# Redesigning a two-helix minibinder against a putative acetyltransferase

The target is a putative acetyltransferase from Paracoccaceae.

Target sequence: MTNAPDQFDISIGNPLSSELDLLFERHVVAMHADTPPESIHMMPRETLVSPEITFFVMRRGPKPVAMGALKRLDPSHGELKSMHVLSELRGQGLSRRLLDHMVAHARAQGLRRLSLETGAQPSFQAARGLYQRAGFAECPPFANYRLDPNSVYMTLML

Starting design, a 64-residue minibinder: QSEDEEASEYQRAADEAADLYMIRMLIRILIRMARNGDSSSKIFRRLLKNLIRIIRRFLRRRRR

Both the structures and the effects described here were computed, the effects from scores of the modelled interface; none was measured by experiment.

## 1. Ser2, Glu6 and Met22

The starting design served as the first baseline. The mutations were aspartate in place of Ser2, glycine in place of Glu6 and leucine in place of Met22, all in the binder's first helix. Ser2 and Glu6 had no steady contact with the target, while Met22 packed against the target's Val28, His32 and Met42.

This variant was predicted to be the weaker binder, so the baseline stood. Leu22 only grazed His32 and Met42 and no longer reached Val28. Leucine's shorter side chain probably covered less of this apolar patch.

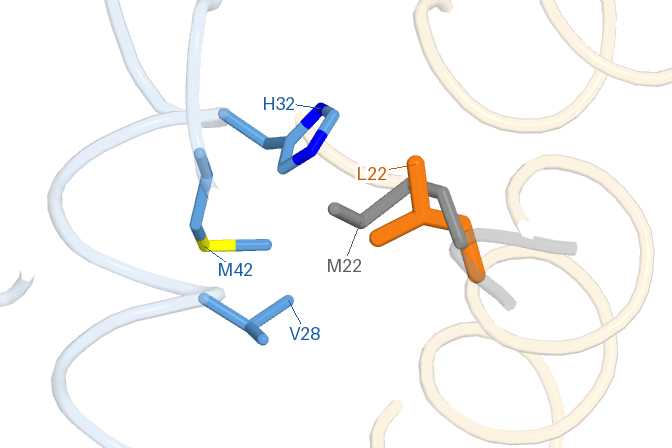
Leucine in place of Met22, near target residues Val28, His32 and Met42, with the old side chain in gray, the new one in orange and the target in blue. Here and below, any dashes link polar atoms that lie close in one sampled model; the discussion ignores those that don't recur across predictions.

## 2. Gln11, Ile29 and Ile54

Here phenylalanine replaced Gln11, methionine replaced Ile29 and leucine replaced Ile54. In the baseline, Gln11 hydrogen-bonded to the target's Asn144. Ile29, further along helix 1, packed on Glu25, Val28 and Val29, and Ile54, in helix 2, packed on Pro37.

Put simply, the three mutations together were predicted to make the binder stick to the target much less tightly, and the baseline was kept. The model could not place this variant reliably, so its contacts cannot be read. Phenylalanine cannot replace the hydrogen bond from Gln11's side chain, which may have contributed.

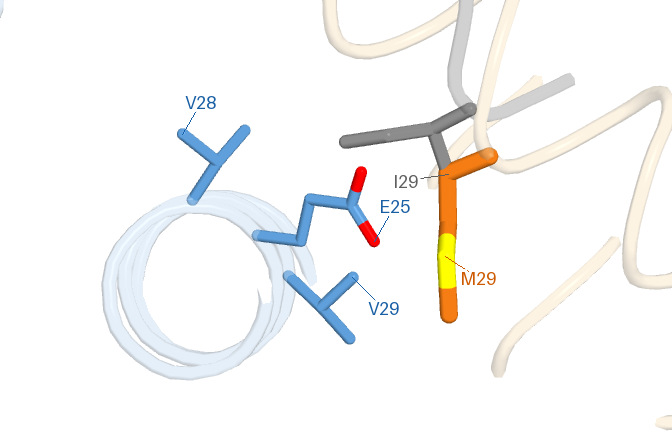
Methionine in place of Ile29, near target residues Glu25, Val28 and Val29.

## 3. Tyr21, Ile29 and Arg57

The next variant carried isoleucine in place of Tyr21, arginine in place of Ile29 and glutamate in place of Arg57. Tyr21 packed on the target's Pro44 and Arg45, Ile29 on Glu25, Val28 and Val29. Arg57, in helix 2, hydrogen-bonded to the backbone of Pro37.

Binding was evaluated computationally for the trio, which hurt it badly in the prediction; the baseline was unchanged. Again the modelled placement was too uncertain to yield contacts. One plausible factor is charge: glutamate at position 57 would bring a negative side chain close to the target's Glu38.

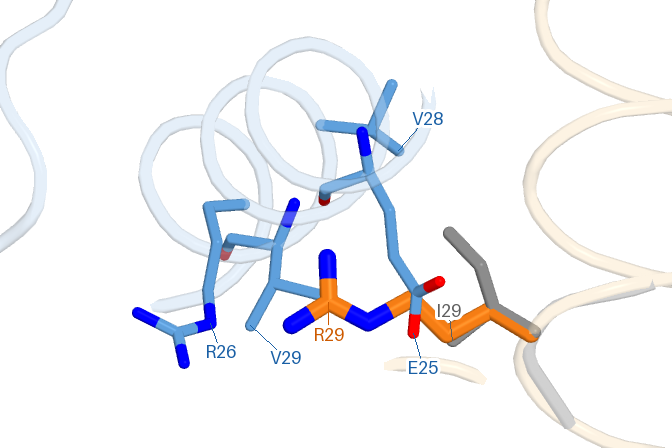
Arginine in place of Ile29, laid onto the earlier design's pose, near target residues Glu25, Arg26, Val28 and Val29.

## 4. Leu26, Leu47 and Arg53

This variant had isoleucine in place of Leu26, phenylalanine in place of Leu47 and glutamine in place of Arg53. Leu26 packed on the target's His32, and Leu47, across in helix 2, on Val29 and His32. Arg53 packed on Pro37 and formed a salt bridge with Glu38.

As a result of these mutations, predicted affinity decreased, and the baseline remained in place. Ile26 and Phe47 kept their predecessors' contacts, and Gln53 still packed on Pro37, but the salt bridge was gone. Losing that charge pairing is a likely contributor, since glutamine is neutral. Met22 also lost Val28, and Asn50 its hydrogen bond to the backbone of Thr35.

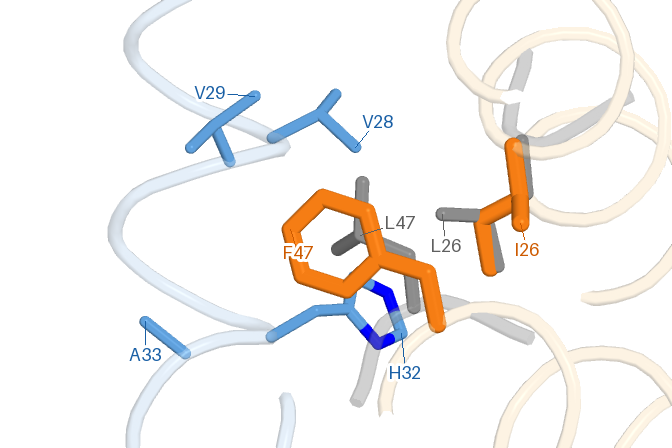
Phenylalanine in place of Leu47 and isoleucine in place of Leu26, near target residues Val28, Val29, His32 and Ala33.

## 5. Glu16, Met22 and Ile43

Isoleucine replaced Glu16, serine replaced Met22 and leucine replaced Ile43. Glu16 had no steady target contact. Met22 packed on Val28, His32 and Met42, whereas Ile43, in helix 2, made only slight contact with Val29 and Ala33.

Set against the baseline, the variant was predicted to bind better, and all three mutations were carried forward into a new baseline. Ser22 merely brushed His32 and Met42, but Leu43 packed properly on Val29 and Ala33, and Tyr21 now also reached Val28 and Met42. The smaller serine may have left room for Tyr21, though the mutations were not tested separately.

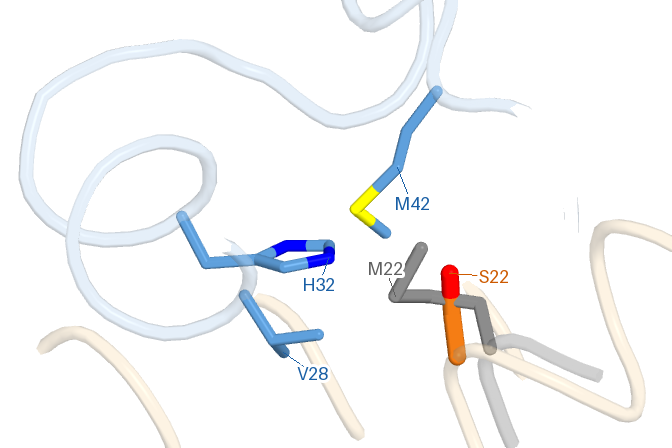
Serine in place of Met22, near target residues Val28, His32 and Met42.

## 6. Ala18, Arg24 and Leu26

The mutations were lysine in place of Ala18, glutamine in place of Arg24 and isoleucine in place of Leu26, all in helix 1. Ala18 packed on the target's Pro44, Arg24 formed a salt bridge with Glu46, and Leu26 packed on Val28 and His32.

Under these changes, the interface was predicted to become weaker, so the baseline stayed. Lys18 still packed on Pro44, but Gln24 had no steady contact and Ile26 kept only His32. The likeliest loss is electrostatic: neutral glutamine cannot pair with Glu46 as arginine did.

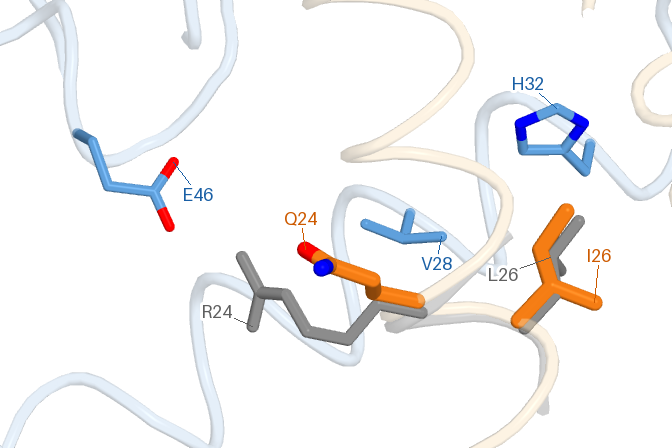
Isoleucine in place of Leu26 and glutamine in place of Arg24, near target residues Val28, His32 and Glu46.

## 7. Ser22, Arg24 and Asn50

Glycine replaced Ser22, glutamate replaced Arg24 and phenylalanine replaced Asn50. Ser22 lightly touched His32 and Met42, and Arg24 held its salt bridge with Glu46. Asn50, in helix 2, hydrogen-bonded to the backbone of His32 and Thr35 and to His32 itself, while packing on Pro37.

This variant was built from the baseline and was predicted to be a far weaker binder; nothing was carried over. Phe50 packed broadly on His32, Thr35, Pro36 and Pro37 but made no hydrogen bonds, and neither Gly22 nor Glu24 held a steady contact. Lost polar pairing at Asn50, together with like charges at Glu24 and Glu46, probably outweighed the extra packing.

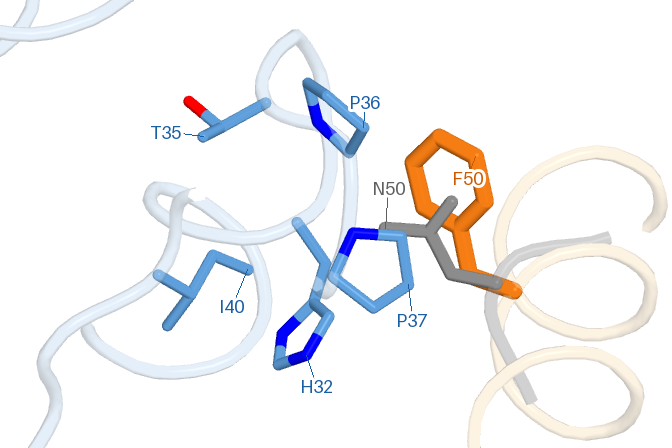
Phenylalanine in place of Asn50, near target residues His32, Thr35, Pro36, Pro37 and Ile40.

## 8. Tyr21, Ser22 and Arg53

This time glutamine replaced Tyr21, asparagine replaced Ser22 and methionine replaced Arg53. Tyr21 packed on Val28, Met42, Pro44 and Arg45. Ser22 grazed His32 and Met42, and Arg53 packed on Pro37 and paired with Glu38.

In short, the variant was predicted to hold the target much less tightly, and the baseline was retained. Gln21 touched only Pro44 and Glu46, Asn22 only brushed Met42, and Met53 kept Pro37 without the salt bridge. Arg24 and Arg57 lost contacts too. Glutamine lacks the aromatic ring that had covered this apolar patch, a probable part of the loss.

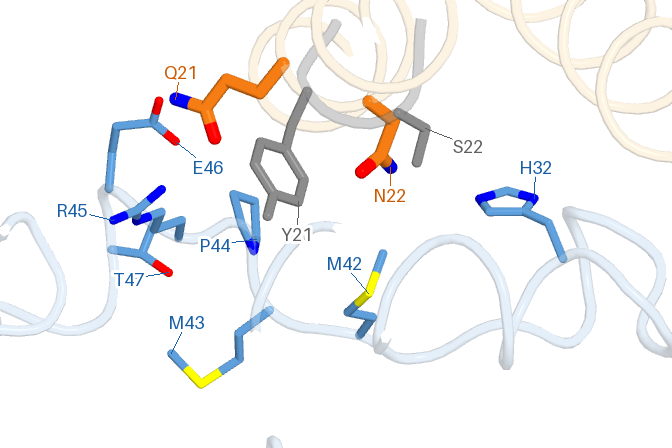
Glutamine in place of Tyr21 and asparagine in place of Ser22, near target residues His32, Met42, Met43, Pro44, Arg45, Glu46 and Thr47.

## 9. Met25, Leu26 and Leu47

The mutations were glutamate in place of Met25, alanine in place of Leu26 and valine in place of Leu47. Met25 packed on Val28, Leu26 on Val28 and His32, and Leu47 on Val29 and His32.

Binding was assessed for the combination, which was predicted to hurt it severely, leaving the baseline as it was. Glu25 of the binder still packed on Val28, but Ala26 and Val47 barely met His32. The two smaller side chains probably gave up apolar contact on both helices.

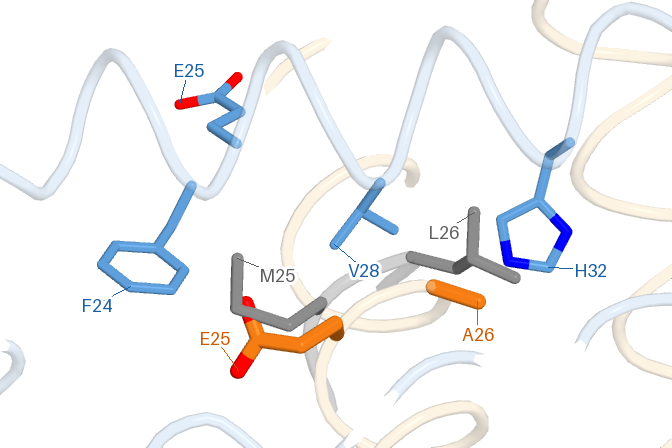
Glutamate in place of Met25 and alanine in place of Leu26, near target residues Phe24, Glu25, Val28 and His32.

## 10. Ala18, Ile29 and Ile54

Valine replaced Ala18, asparagine replaced Ile29 and tyrosine replaced Ile54. Ala18 packed on Pro44, Ile29 on Glu25, Val28 and Val29, and Ile54 on Pro37.

As a result, predicted affinity fell sharply, and the baseline stood. Val18 kept Pro44, and Tyr54 even gained packing and a hydrogen bond at His32. Asn29, however, retained only Val29. A polar side chain is a poor match for the two valines, which may be why the gains at Tyr54 did not compensate.

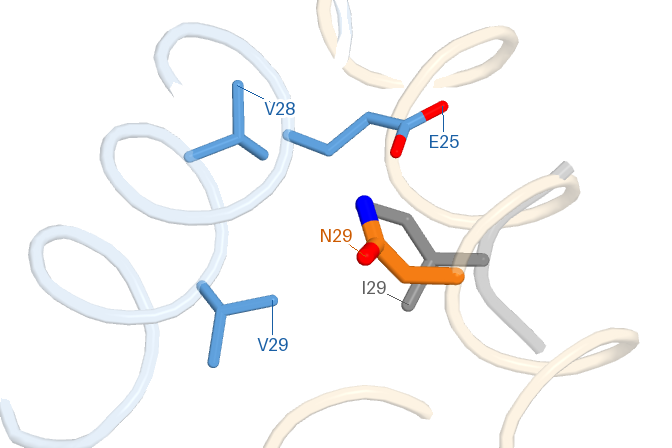
Asparagine in place of Ile29, near target residues Glu25, Val28 and Val29.

## 11. Ser22, Arg32 and Leu43

Lysine replaced both Ser22 and Arg32, and isoleucine replaced Leu43. Ser22 lightly touched His32 and Met42, Arg32 formed a salt bridge with Glu25, and Leu43 packed on Val29 and Ala33.

Compared with the baseline, the variant came out far worse in the prediction, and the baseline did not change. The model offered no trustworthy placement, so the contacts do not explain the result. Lysine preserves the charge at position 32, so charge loss is not an obvious cause there.

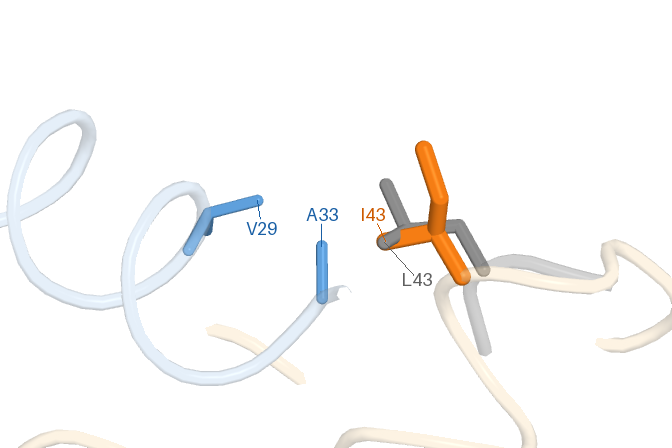
Isoleucine in place of Leu43, near target residues Val29 and Ala33.

## 12. Arg45, Ile54 and Arg57

All three mutations lay in helix 2: lysine in place of Arg45, threonine in place of Ile54 and methionine in place of Arg57. Arg45 had no steady target contact. Ile54 packed on Pro37, and Arg57 both packed on Pro37 and hydrogen-bonded to its backbone.

Under these mutations, the interface was predicted to become stronger, and all three were carried forward into the baseline. Thr54 made only faint contact with His32 and Pro37, but Met57 packed on Pro37 and Glu38. Asn50 also packed on His32, and Arg53 on Pro36. Methionine's apolar side chain may suit Pro37, although its share of the gain was not isolated.

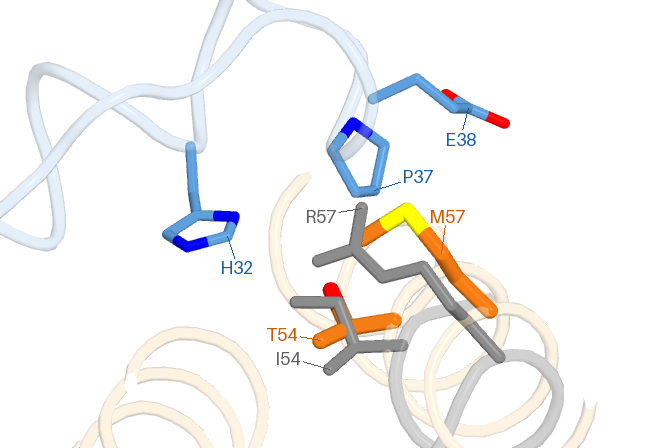
Methionine in place of Arg57 and threonine in place of Ile54, near target residues His32, Pro37 and Glu38.

## 13. Asp15, Ala18 and Leu59

Arginine replaced Asp15, glutamate replaced Ala18 and lysine replaced Leu59. Only Ala18 had a steady contact, packing on Pro44.

The variant was built from the baseline and was predicted to be neither clearly stronger nor weaker, so the baseline was kept. Arg15 gained hydrogen bonds to the backbone of Ile40 and to His41, and Glu18 packed on Met42 as well as Pro44. The contacts do not show why these additions brought no net gain.

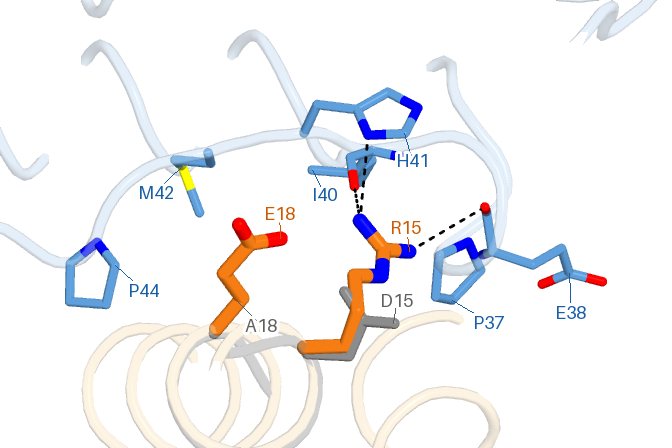
Glutamate in place of Ala18 and arginine in place of Asp15, near target residues Pro37, Glu38, Ile40, His41, Met42 and Pro44.

## 14. Glu5, Ala18 and Ile31

Alanine replaced Glu5, glutamate again replaced Ala18, and threonine replaced Ile31. Glu5 and Ile31 had no steady contact; Ala18 packed on Pro44.

Put plainly, the binder was predicted to stick to the target about as before, and the baseline remained. Glu18 packed on His41 and Met42 and hydrogen-bonded to the backbone of Met42, but gave up Pro44. That exchange may have roughly balanced out.

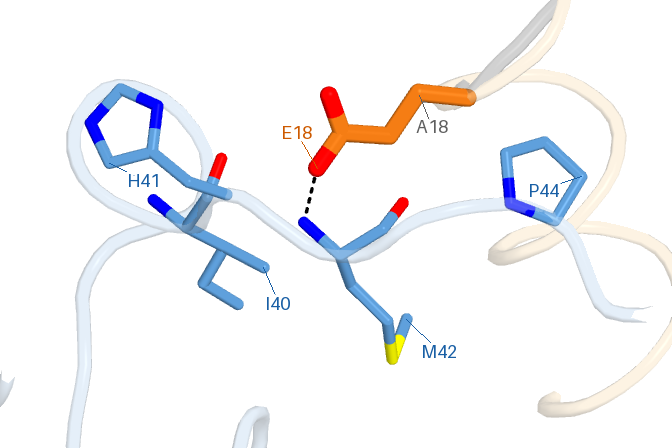
Glutamate in place of Ala18, near target residues Ile40, His41, Met42 and Pro44.

## 15. Gln11, Ile29 and Asn50

Threonine replaced Gln11, asparagine replaced Ile29 and arginine replaced Asn50. Gln11 only skimmed Asn144, and Ile29 packed on Glu25, Val28 and Val29. Asn50 hydrogen-bonded to the backbone of His32 and Thr35 and to His32 itself, and packed on His32 and Pro37.

Binding was evaluated for this set, which was predicted to harm it greatly; the baseline was untouched. No dependable placement emerged, so no new contacts can be described. Arginine is much larger than asparagine and may not fit where Asn50 sat.

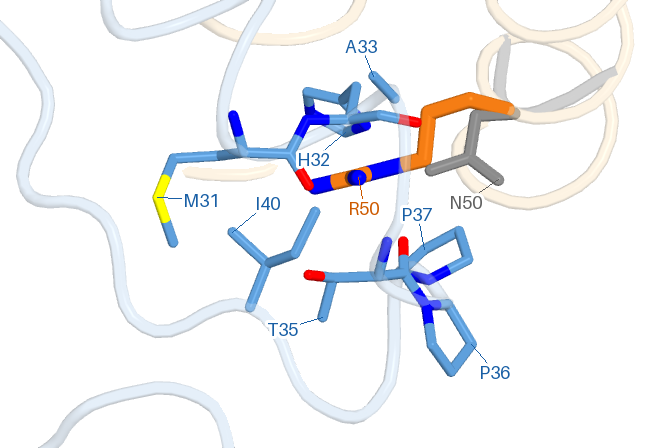
Arginine in place of Asn50, laid onto the earlier design's pose, near target residues Met31, His32, Ala33, Thr35, Pro36, Pro37 and Ile40.

## 16. Ala18, Leu43 and Arg60

Glycine replaced Ala18, histidine replaced Leu43 and serine replaced Arg60. Ala18 packed on Pro44, Leu43 on Val29 and Ala33, and Arg60, late in helix 2, just touched Glu38.

As a result, predicted affinity dropped by a wide margin, and the baseline held. Gly18 only grazed Met42, His43 only grazed Val29, and Ser60 lost contact. Asn50 also lost its hydrogen bond to the backbone of Thr35 and its packing on Pro37. Histidine, more polar than leucine, was probably a poorer partner for Val29 and Ala33.

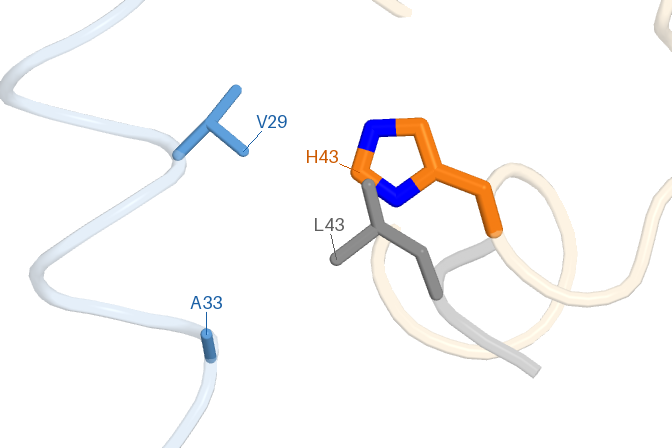
Histidine in place of Leu43, near target residues Val29 and Ala33.

## The best design

The best design overall was the variant from trial 12, predicted to bind far better than the starting design. It combines isoleucine at 16, serine at 22, leucine at 43, lysine at 45, threonine at 54 and methionine at 57.

Final design: QSEDEEASEYQRAADIAADLYSIRMLIRILIRMARNGDSSSKLFKRLLKNLIRTIRMFLRRRRR

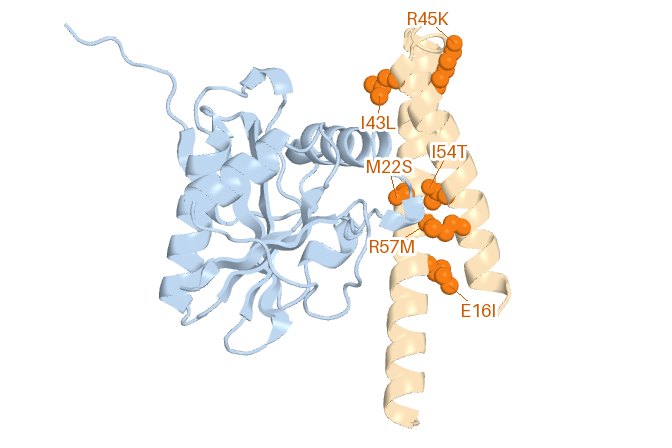
The whole final complex, with the target in pale blue, the binder in pale orange and the side chains that differ from the start shown as orange spheres.

## What this target wants from a binder

The predictions favor an apolar core flanked by charge pairs. Because mutations were always made in groups, each lesson about a single position is provisional.

In helix 1, Leu26 and Ile29 face Val28, Val29 and His32, and every replacement tried there came in a variant that lost ground. Tyr21 is best kept aromatic, since isoleucine and glutamine both accompanied large losses. In helix 2, leucine is favored at 43 and 47, against Val29 and its neighbors Ala33 and His32.

Around that core, positive side chains suit the target's acidic residues: Arg24 for Glu46, Arg32 for Glu25 and Arg53 for Glu38. Neutral or negative replacements at 24 and neutral ones at 53 appeared only in weaker variants. Asn50 deserves protection for its hydrogen bonds around His32 and Thr35; neither a large aromatic nor a large charged residue served in its place.

Some positions look more adaptable. Small serine at 22 and apolar methionine at 57 were part of predicted gains, while glutamate at 18 was tolerated twice. The main things to avoid are polar substitutions in the valine patch, negative charge facing Glu46 or Glu38, and added packing bought at the cost of Asn50's hydrogen bonds.